# A nanobody against an archaeal endoribonuclease L-PSP

How does one binder satisfy a surface that mixes charge with very small side chains? At this site on an archaeal endoribonuclease L-PSP, an acidic tail and a lysine lie near alanines, a glycine and a few larger hydrophobic residues. Pairing a charge costs the removal of water, while covering a shallow nonpolar patch demands a close fit.

Target sequence: MQEITTDDVPEALGPYSQGIVSGDTVHVSGKTGVDPDTGEAPESVAEQTTQTLANVATVLKAAGTTANAIVTATVYITDMDDYDAVNEAYRSFLSEPYPARTCVEVSRLPAPLDVEITVTAELNDD

Starting nanobody: QVQLVESGGGLVQAGGSLRLSCAASGFTYGPERMAWYRQAPGKEREWVAAIRVKIGVARYADSVKGRFTISRDNAKNTVYLQMNSLKPEDTAVYYCNVKVIVSDTDTENYWGQGTQVTVSA

A model of the two together, with the target as the first chain:
Amino acid sequence: MQEITTDDVPEALGPYSQGIVSGDTVHVSGKTGVDPDTGEAPESVAEQTTQTLANVATVLKAAGTTANAIVTATVYITDMDDYDAVNEAYRSFLSEPYPARTCVEVSRLPAPLDVEITVTAELNDD
Amino acid sequence: QVQLVESGGGLVQAGGSLRLSCAASGFTYGPERMAWYRQAPGKEREWVAAIRVKIGVARYADSVKGRFTISRDNAKNTVYLQMNSLKPEDTAVYYCNVKVIVSDTDTENYWGQGTQVTVSA
């Protein structure tokens, strides 16, 4: 088991790793739409979703893979009325075949933000 | 432009050793994964070994585990395959493969032209 750490995403604010490699799988802790350069997040859910996926991808790249290798994704949103906006940004970011996915509504997220995504991805060993 | 140059192939007796090298140049981004594949006549190309640059992990196909070692030199642009205890079934054209991550979602893969390894009984 190997920890993945990069300065190009927000620091972990608790007892968790940004990413963990175990075997051929990368596990990425929940990311939000905070821009690591400014410390701020966009107001729109669509832009938060894009930034969230970019932060996920940054951890994946530090592990040696990319967002198109994501196998599972769990999407947390604070308002299910945002589902279509999240899907549009998500679809624009990724390519088929899409990850297996769960999307659920939660009362609130840290910081507080409107979207959080955690993933697993495979390391390409063909 | 990107170039991969394999060398070190040749004819060797069973039980012998060879060291393949692959020199990589012309990349805008450094390699993330460097690997060796091989293809015997009439067979599909198969993966042999890979090294993941960012996490420093080497992996091997079961058929070569314990006999082959993949490594990089200090310059980071050359990968080696040390092949020990060679068997006739190791006879193949060996190809260098380099994966480069070029965006959040995309990789580019590059292949060398191959180097012949022949292991005589």
């Amino acid at each position: 088991m190997q920890e993945i750490t990069t300065d190009d995403v927000p620091e972990a604010l608790g007892p968790y790793s940004q990413g963990i490699v175990s075997g051929d799988t990368v596990h990425v802790s929940g990311k939000t739409g905070v821009d690591p350069d400014t410390g701020e997040a966009p107001e729109s859910v669509a832009e938060q979703t894009t930034q969230t996926l970019a932060n996920v991808a940054t951890v994946l790249k530090a592990a040696g893979t990319t967002a198109n290798a994501i196998v599972t994704a769990t999407v947390y949103i604070t308002d299910m009325d945002d589902y279509d906006a999240v899907n549009e940004a998500y679809r624009s970011f990724l390519s088929e075949p899409y990850p297996a996915r769960t999307c659920v509504e939660v009362s609130r997220l840290p910081a507080p933000l409107d979207v959080e995504i955690t993933v697993t991805a495979e390391l390409n060993d063909d | 432009q990107v170039q991969l140059v394999e060398s070190g192939g040749g004819l060797v007796q069973a039980g012998g050793s060879l060291r393949l090298s692959c020199a990589a140049s012309g990349f805008t981004y450094g390699p993330e994964r460097m690997a060796w594949y091989r293809q015997a006549p009439g067979k599909e190309r198969e993966w042999v070994a890979a090294i993941r640059v960012k996490i420093g992990v080497a992996r091997y196909a079961d058929s070569v585990k314990g006999r082959f070692t993949i490594s990089r030199d200090n310059a980071k642009n050359t990968v080696y395959l040390q092949m020990n205890s060679l068997k006739p079934e190791d006879t193949a054209v060996y190809y260098c493969n380099v994966k480069v991550i070029v965006s959040d979602t995309d990789t580019e893969n590059y292949w060398g032209q191959g180097t012949q390894v022949t292991v005589s009984a």

Numbering runs sequentially along each chain, rather than by an antibody scheme. Every structure here is computed, and every change in binding is a prediction, not a measurement.

At the outset, the binder's Arg33 in CDR1, with Arg52 and Arg59 in CDR2, forms salt bridges to Asp125 in the target's tail. CDR3 lies along the target's helix bearing Lys61 and the loop from Gly64 to Thr66. Each round modifies the running best and is compared with it.

## CDR3 and CDR1 along the helix

Round one puts threonine in place of Val100 and asparagine in place of Asp104, both in CDR3. Val100 has no steady contact, while Asp104 rests against the target's Ala57 and Phe93, pairs with Lys61 and makes a backbone hydrogen bond to Ala67. The result is a predicted gain, and both changes are kept. Asn104 gives up only the salt bridge, and Thr100 stays clear of the target. Elsewhere, the binder's Glu32 meets the target's Lys61. A neutral residue may suit the nonpolar surroundings of position 104, though neither change can be credited alone.

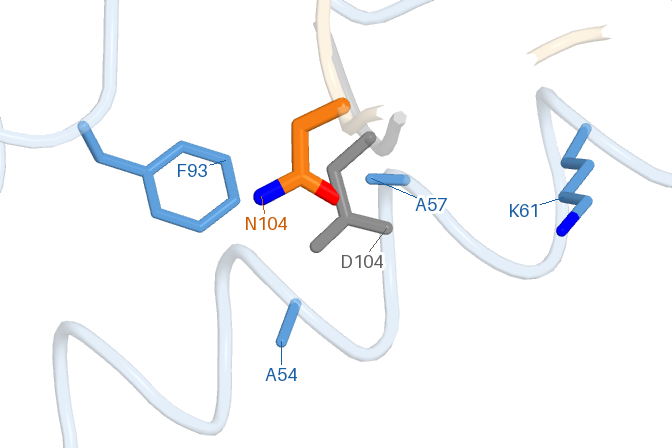
Asparagine in place of Asp104 beside the target's Ala57, Lys61 and Phe93, with the old side chain gray, the new one orange and target residues blue. Throughout, dashed lines are the polar contacts of just the one model drawn; some don't hold up in repeat predictions, and the text doesn't count them.

Round two tries tyrosine in place of Glu32, the CDR1 residue now touching the target's Lys61. The predicted loss is large, and Glu32 stays. No reliable bound arrangement emerges, so we can only infer that an acid suits this lysine's neighborhood better than a bulky ring.

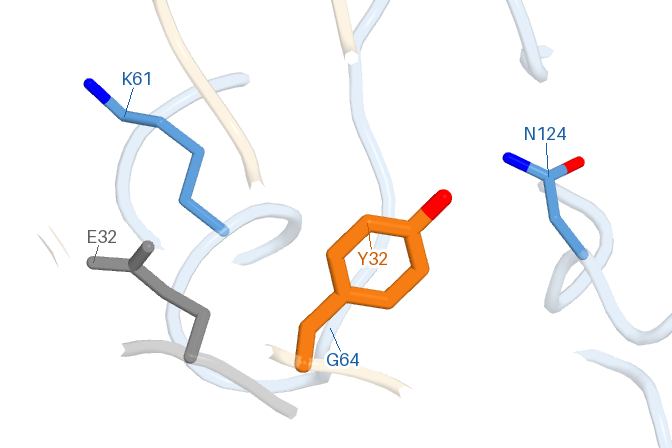
Tyrosine in place of Glu32, with the target's Lys61, Gly64 and Asn124.

## The acidic tail and the central loop

Round three brings lysine in place of Arg33, which pairs with the target's Asp125, and glutamate in place of Asp106, which grazes the target's Thr66. Predicted affinity is far lower, and both are dropped. The complex cannot be modelled with confidence. Both charges are preserved, so reach or hydrogen-bond geometry may matter at one of these positions.

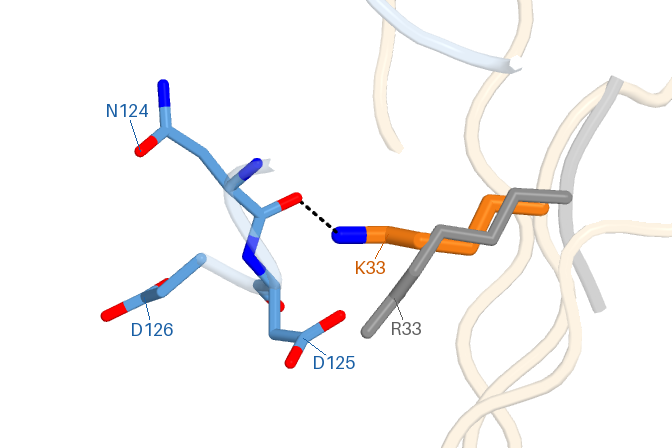
Lysine in place of Arg33, with the target's Asn124, Asp125 and Asp126.

In round four, tyrosine goes in place of both Lys54 and Ile101. The binder's Lys54, in CDR2, hydrogen-bonds to the target's Thr6, pairs with Asp8 and touches Ala62. Ile101, in CDR3, covers the target's Lys61 and Gly64 through Thr66. The pair is predicted to weaken binding greatly and is discarded. The binder's placement becomes uncertain; perhaps a ring is too large where isoleucine fits against the loop.

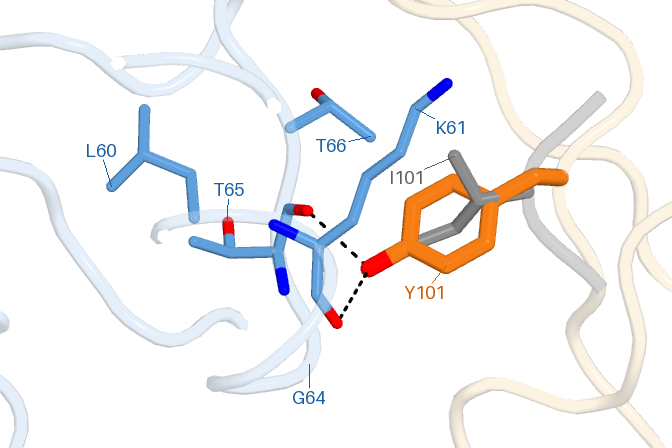
Tyrosine in place of Ile101, with the target's Lys61, Gly64, Thr65 and Thr66.

Round five exchanges basic residues in CDR2, with arginine in place of Lys54 and lysine in place of Arg59. Lys54 has the contacts just described, and Arg59 bridges the target's Asp24 and Asp125 while touching Leu123. This is predicted to be deleterious, so the running best stands. Arg54 trades the target's Thr6 and Asp8 for a hydrogen bond to the Lys61 backbone, and Lys59 keeps only the bridge to Asp24. Arginine's broad guanidinium group plausibly spans neighboring acids better than lysine's amine, although either change could be responsible.

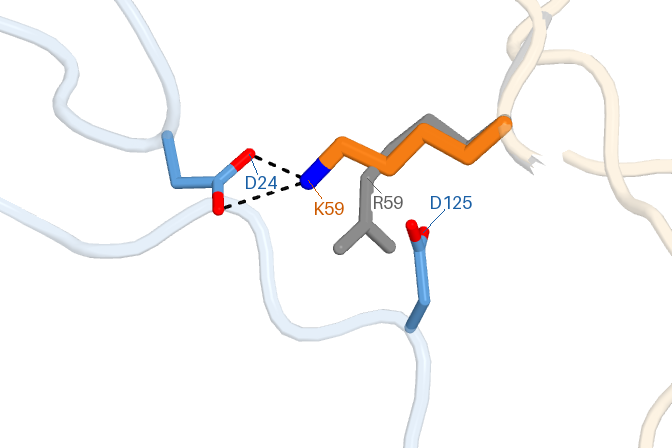
Lysine in place of Arg59 near the target's Asp24 and Asp125, with the old binder laid onto the new pose.

## Around the helical face

Round six introduces leucine in place of Ala50, a CDR2 residue just within reach of the target's Asp125, and methionine in place of Asn104, which lies against the target's Ala57 and Phe93. We get a large predicted loss and keep neither. There is no trustworthy structure to inspect. Leucine might crowd the acidic tail, but methionine's part is unresolved.

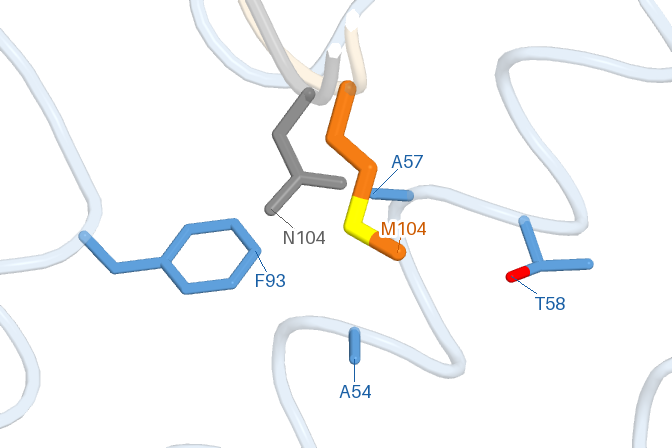
Methionine in place of Asn104, with the target's Ala54, Ala57, Thr58 and Phe93.

For round seven, we have serine in place of Glu32, next to the target's Lys61, and glycine in place of Ser103, which brushes the target's Thr66. Together they are expected to reduce affinity sharply, and they are set aside. The model finds no dependable binding mode. Serine removes a charge and glycine may loosen CDR3; either could contribute.

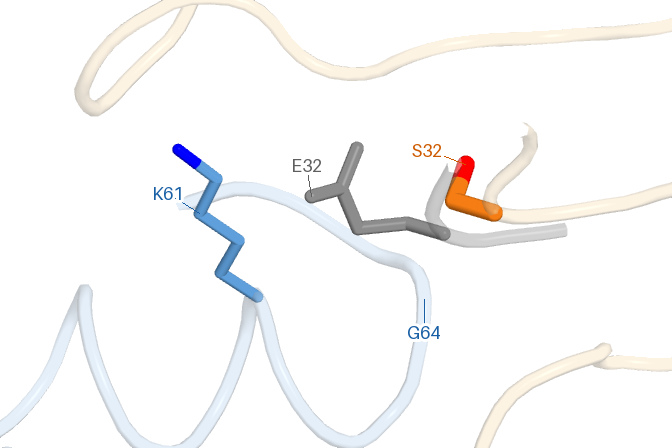
Serine in place of Glu32, with the target's Lys61 and Gly64.

Round eight places tyrosine in place of Asn104, whose partners on the target are Ala57, Phe93 and the Ala67 backbone. This is predicted to strengthen binding, and Tyr104 joins the running best. It retains those contacts and also reaches the target's Ala54. Here the change is isolated, and the likely reason is that a flat ring covers more of the shallow patch formed by helical alanines and phenylalanine.

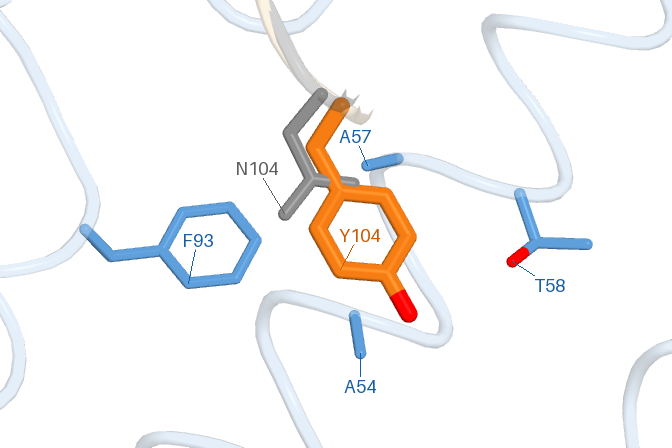
Tyrosine in place of Asn104, with the target's Ala54, Ala57, Thr58 and Phe93.

With Tyr104 present, round nine revisits tyrosine in place of Glu32, still touching the target's Lys61. Predicted affinity falls steeply, and glutamate remains. The binder again lacks a convincing placement, suggesting that the new CDR3 contact cannot compensate.

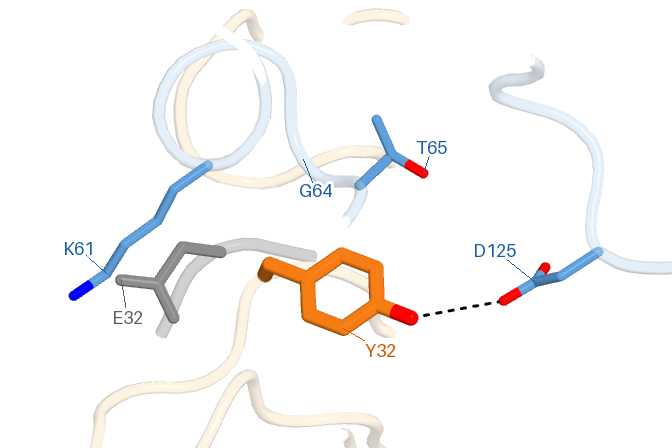
Tyrosine in place of Glu32, with the target's Lys61, Gly64, Thr65 and Asp125.

## CDR2 between the strands and the tail

Round ten has tyrosine in place of Arg52, valine in place of Lys54 and leucine in place of Val57. On the target, Arg52 touches Ala63 and Leu123 and pairs with Asp125, Lys54 touches Ala62, and Val57 meets Gln2 and Val21. The combination is expected to enhance affinity, and all three carry forward. Tyr52 lies against the target's Gly64 and Leu123 and hydrogen-bonds to Asp125. Val54 keeps the target's Ala62, while Leu57 only skims its Gln2, Val21 and Leu123. The binder's Ile55 also gains a backbone hydrogen bond to the target's Gln2. Tyrosine may serve both the nonpolar surface and the acid, but its share is unknown.

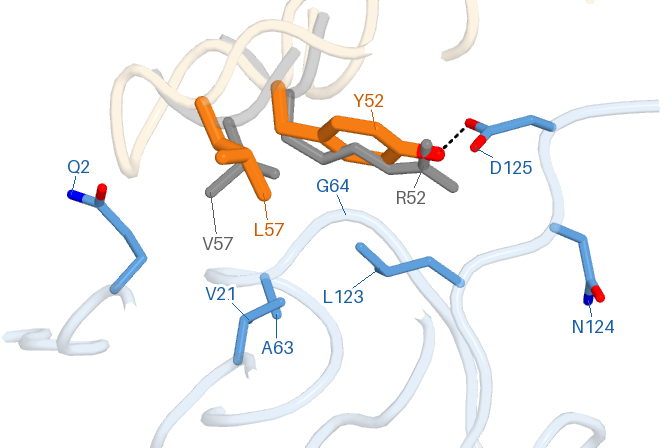
Tyrosine in place of Arg52 and leucine in place of Val57, with the target's Gln2, Val21, Gly64, Leu123 and Asp125.

## Beside the target's Lys61

Round eleven combines tyrosine in place of Glu32, which contacts the target's Lys61, with glutamate in place of Asp106, at the fringe of the target's Thr66. A large predicted loss leaves the running best unchanged. Tyr32 settles against the target's Gly64, which the binder's Ile101 no longer touches, and Glu106 finds no steady partner. The binder's Arg33 loses its salt bridge to the target's Asp125. The ring may be displacing its neighbors.

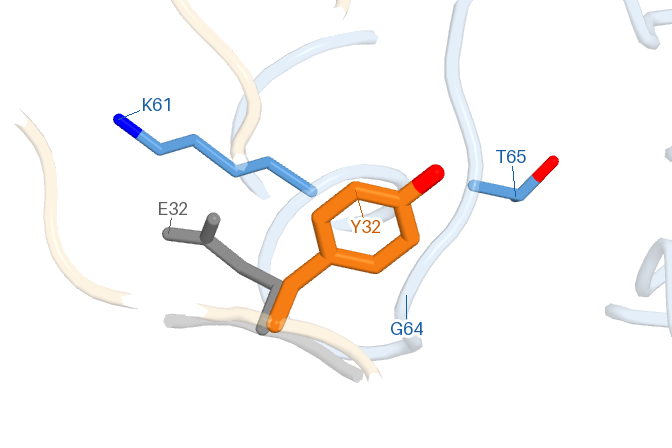
Tyrosine in place of Glu32, with the target's Lys61, Gly64 and Thr65.

Round twelve takes proline in place of Ile101, over the target's Lys61 and central loop, and aspartate in place of Tyr104, over its Ala54, Ala57 and Phe93. The pair is predicted to be strongly deleterious and is not retained. Pro101 misses the target's Thr65, and Asp104 regains the salt bridge to Lys61 but loses Ala54. Apparently the ion pair cannot make up for the lost coverage and any strain from proline.

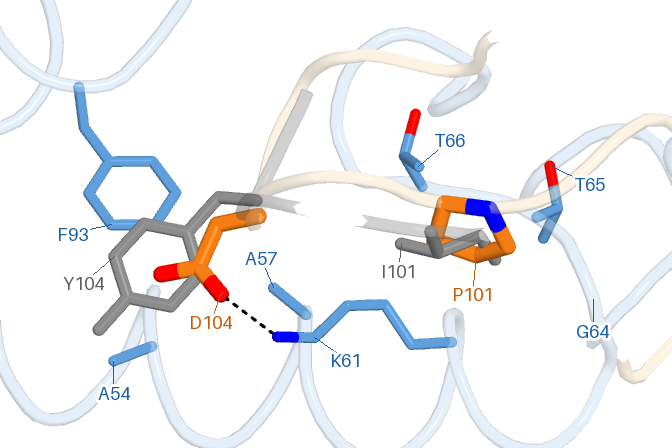
Aspartate in place of Tyr104 and proline in place of Ile101, with the target's Ala54, Ala57, Lys61, Thr65 and Phe93.

Round thirteen sets tyrosine in place of Glu32, beside the target's Lys61, and aspartate in place of Tyr104, on the alanine patch. Predicted affinity is much lower, and both are abandoned. No credible complex results. Since Tyr32 alone has behaved this way, we learn little about the aspartate.

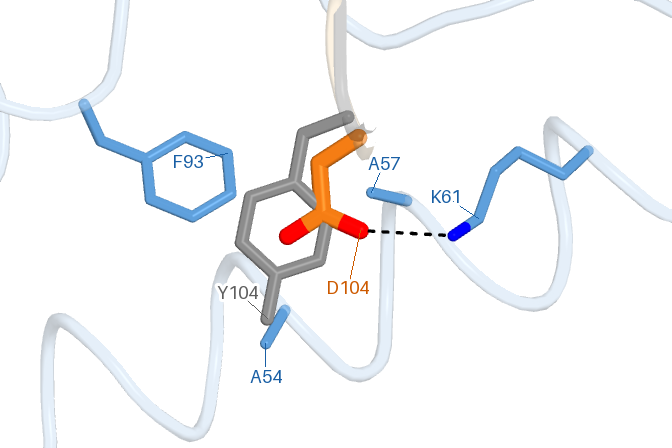
Aspartate in place of Tyr104, with the target's Ala54, Ala57, Lys61 and Phe93.

Round fourteen pairs tyrosine in place of Glu32 with proline in place of Ile101. Both old residues touch the target's Lys61, and Ile101 also covers the central loop. Binding is predicted to weaken severely, so neither stays. Tyr32 contacts the target's Lys61 and Gly64, while Pro101 keeps only a glancing contact with Lys61. The binder's Arg33 again loses its bridge to the target's Asp125. As before, the ring seems to intrude on the surface that isoleucine covered.

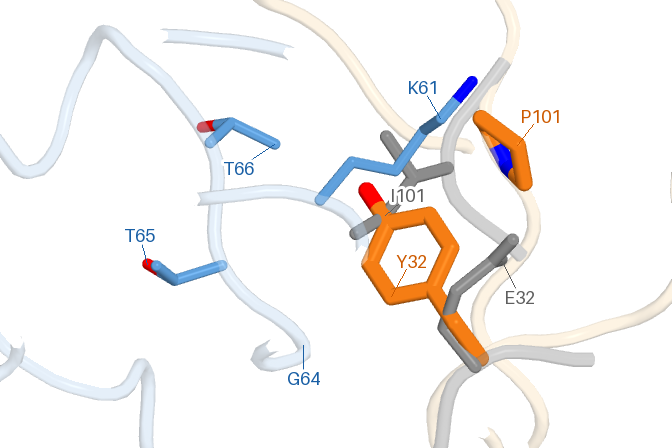
Tyrosine in place of Glu32 and proline in place of Ile101, with the target's Lys61, Gly64, Thr65 and Thr66.

## The strands and the edges of the site

Round fifteen uses leucine in place of Ile55 and phenylalanine in place of Leu57. Ile55 contacts the target's Gln2, Ile4 and Ala63, with a backbone hydrogen bond to Gln2; Leu57 scarcely reaches the target's Gln2, Val21 and Leu123. The pair is predicted to be beneficial and becomes the running best. Phe57 now sits firmly against those residues. Leu55 touches the target's Gln2, Ile4 and Ala62, without the hydrogen bond. Fuller nonpolar contact probably outweighs that loss and the loss of the salt bridge from the binder's Arg59 to the target's Asp24.

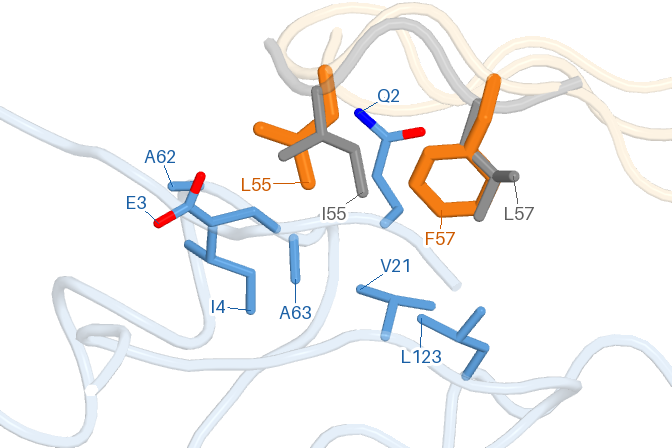
Leucine in place of Ile55 and phenylalanine in place of Leu57, with the target's Gln2, Ile4, Val21, Ala62 and Leu123.

Round sixteen tests leucine in place of Ser103, marginally in contact with the target's Thr66. The predicted loss is large, and serine stays. Leu103 makes no lasting contact, while the binder's distant Arg59 loses some contact with the target's Gly23 and Asp125. The local contacts do not explain this, though CDR3 may depend on serine for its shape.

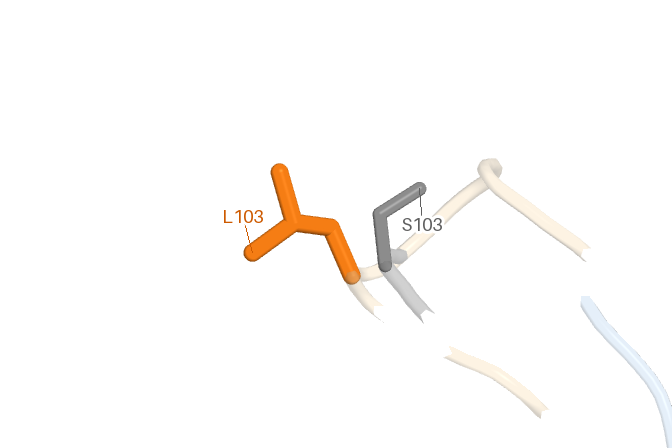
Leucine in place of Ser103, with no target residue close enough to be drawn.

Round seventeen returns to tyrosine in place of Glu32, which now only grazes the target's Lys61 and Gly64. The change is expected to reduce affinity greatly and is dropped. The bound arrangement is uncertain once more, so even a lightly contacting position can apparently be sensitive to bulk or charge.

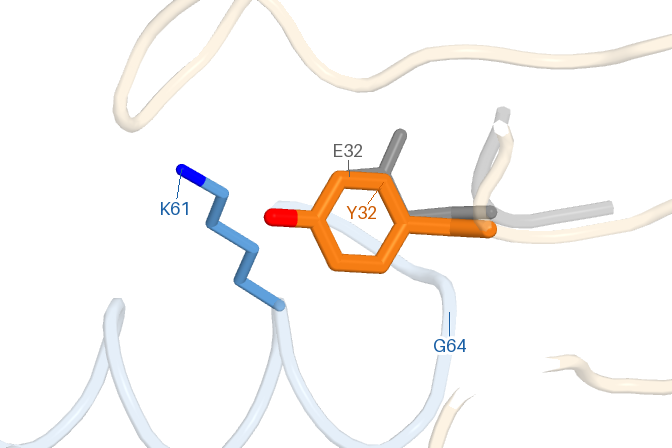
Tyrosine in place of Glu32, with the target's Lys61 and Gly64.

Round eighteen puts isoleucine in place of Leu55, which touches the target's Gln2, Ile4 and Ala62, and proline in place of Ile101, over its Lys61 and central loop. Predicted affinity is far lower, and neither is kept. Ile55 touches only the target's Ile4 and Ala63, Pro101 misses Thr66, and the bridge from the binder's Arg33 to the target's Asp125 disappears. Proline is the likelier culprit, since earlier running bests contained Ile55, but it is never tried alone.

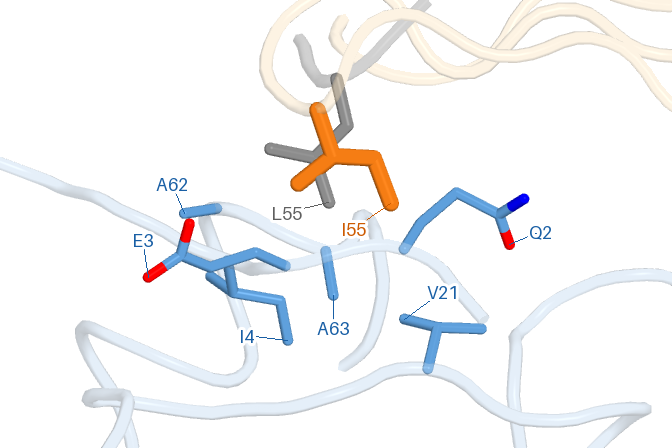
Isoleucine in place of Leu55, with the target's Gln2, Ile4, Ala62 and Ala63.

## What this target wants

The overall best comes from round fifteen, with a confidently modelled interface and far higher predicted affinity than the start. It carries Tyr52, Val54, Leu55, Phe57, Thr100 and Tyr104.

Final nanobody: QVQLVESGGGLVQAGGSLRLSCAASGFTYGPERMAWYRQAPGKEREWVAAIYVVLGFARYADSVKGRFTISRDNAKNTVYLQMNSLKPEDTAVYYCNVKTIVSYTDTENYWGQGTQVTVSA

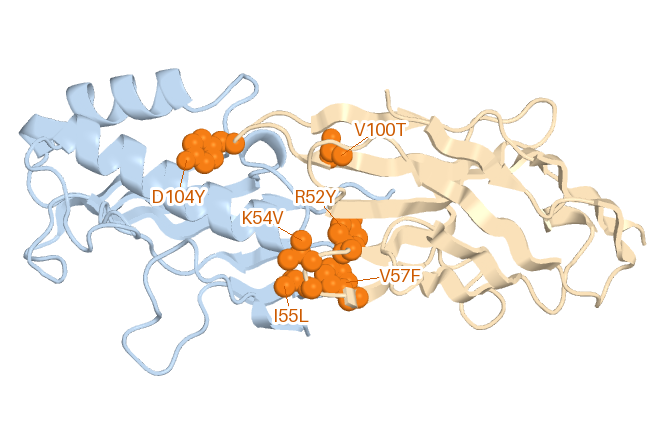
The whole final complex, with the target pale blue, the binder pale orange and the side chains that differ from the start as orange spheres.

The predictions favor a polar center with nonpolar contacts on either side. Around the target's Asp125, they favor keeping the binder's Arg33 and Arg59 for salt bridges, with Tyr52 offering a hydroxyl and framework Trp47 lying against the tail. Toward the target's strands and Ala62, they favor hydrophobic CDR2 residues, with Val54, Leu55 and Phe57 supported as a group.

In CDR3, they favor a branched aliphatic residue, Ile101, over the target's central loop, whose backbone also hydrogen-bonds to the binder's Lys99 and Thr105. The clearest single preference is an aromatic ring, Tyr104, on the target's Ala54, Ala57 and Phe93.

They argue against tyrosine at binder position 32 and leucine at 103. Less certainly, because these changes never come alone, they disfavor proline or tyrosine at 101, lysine at 33 or 59, and a return to aspartate at 104.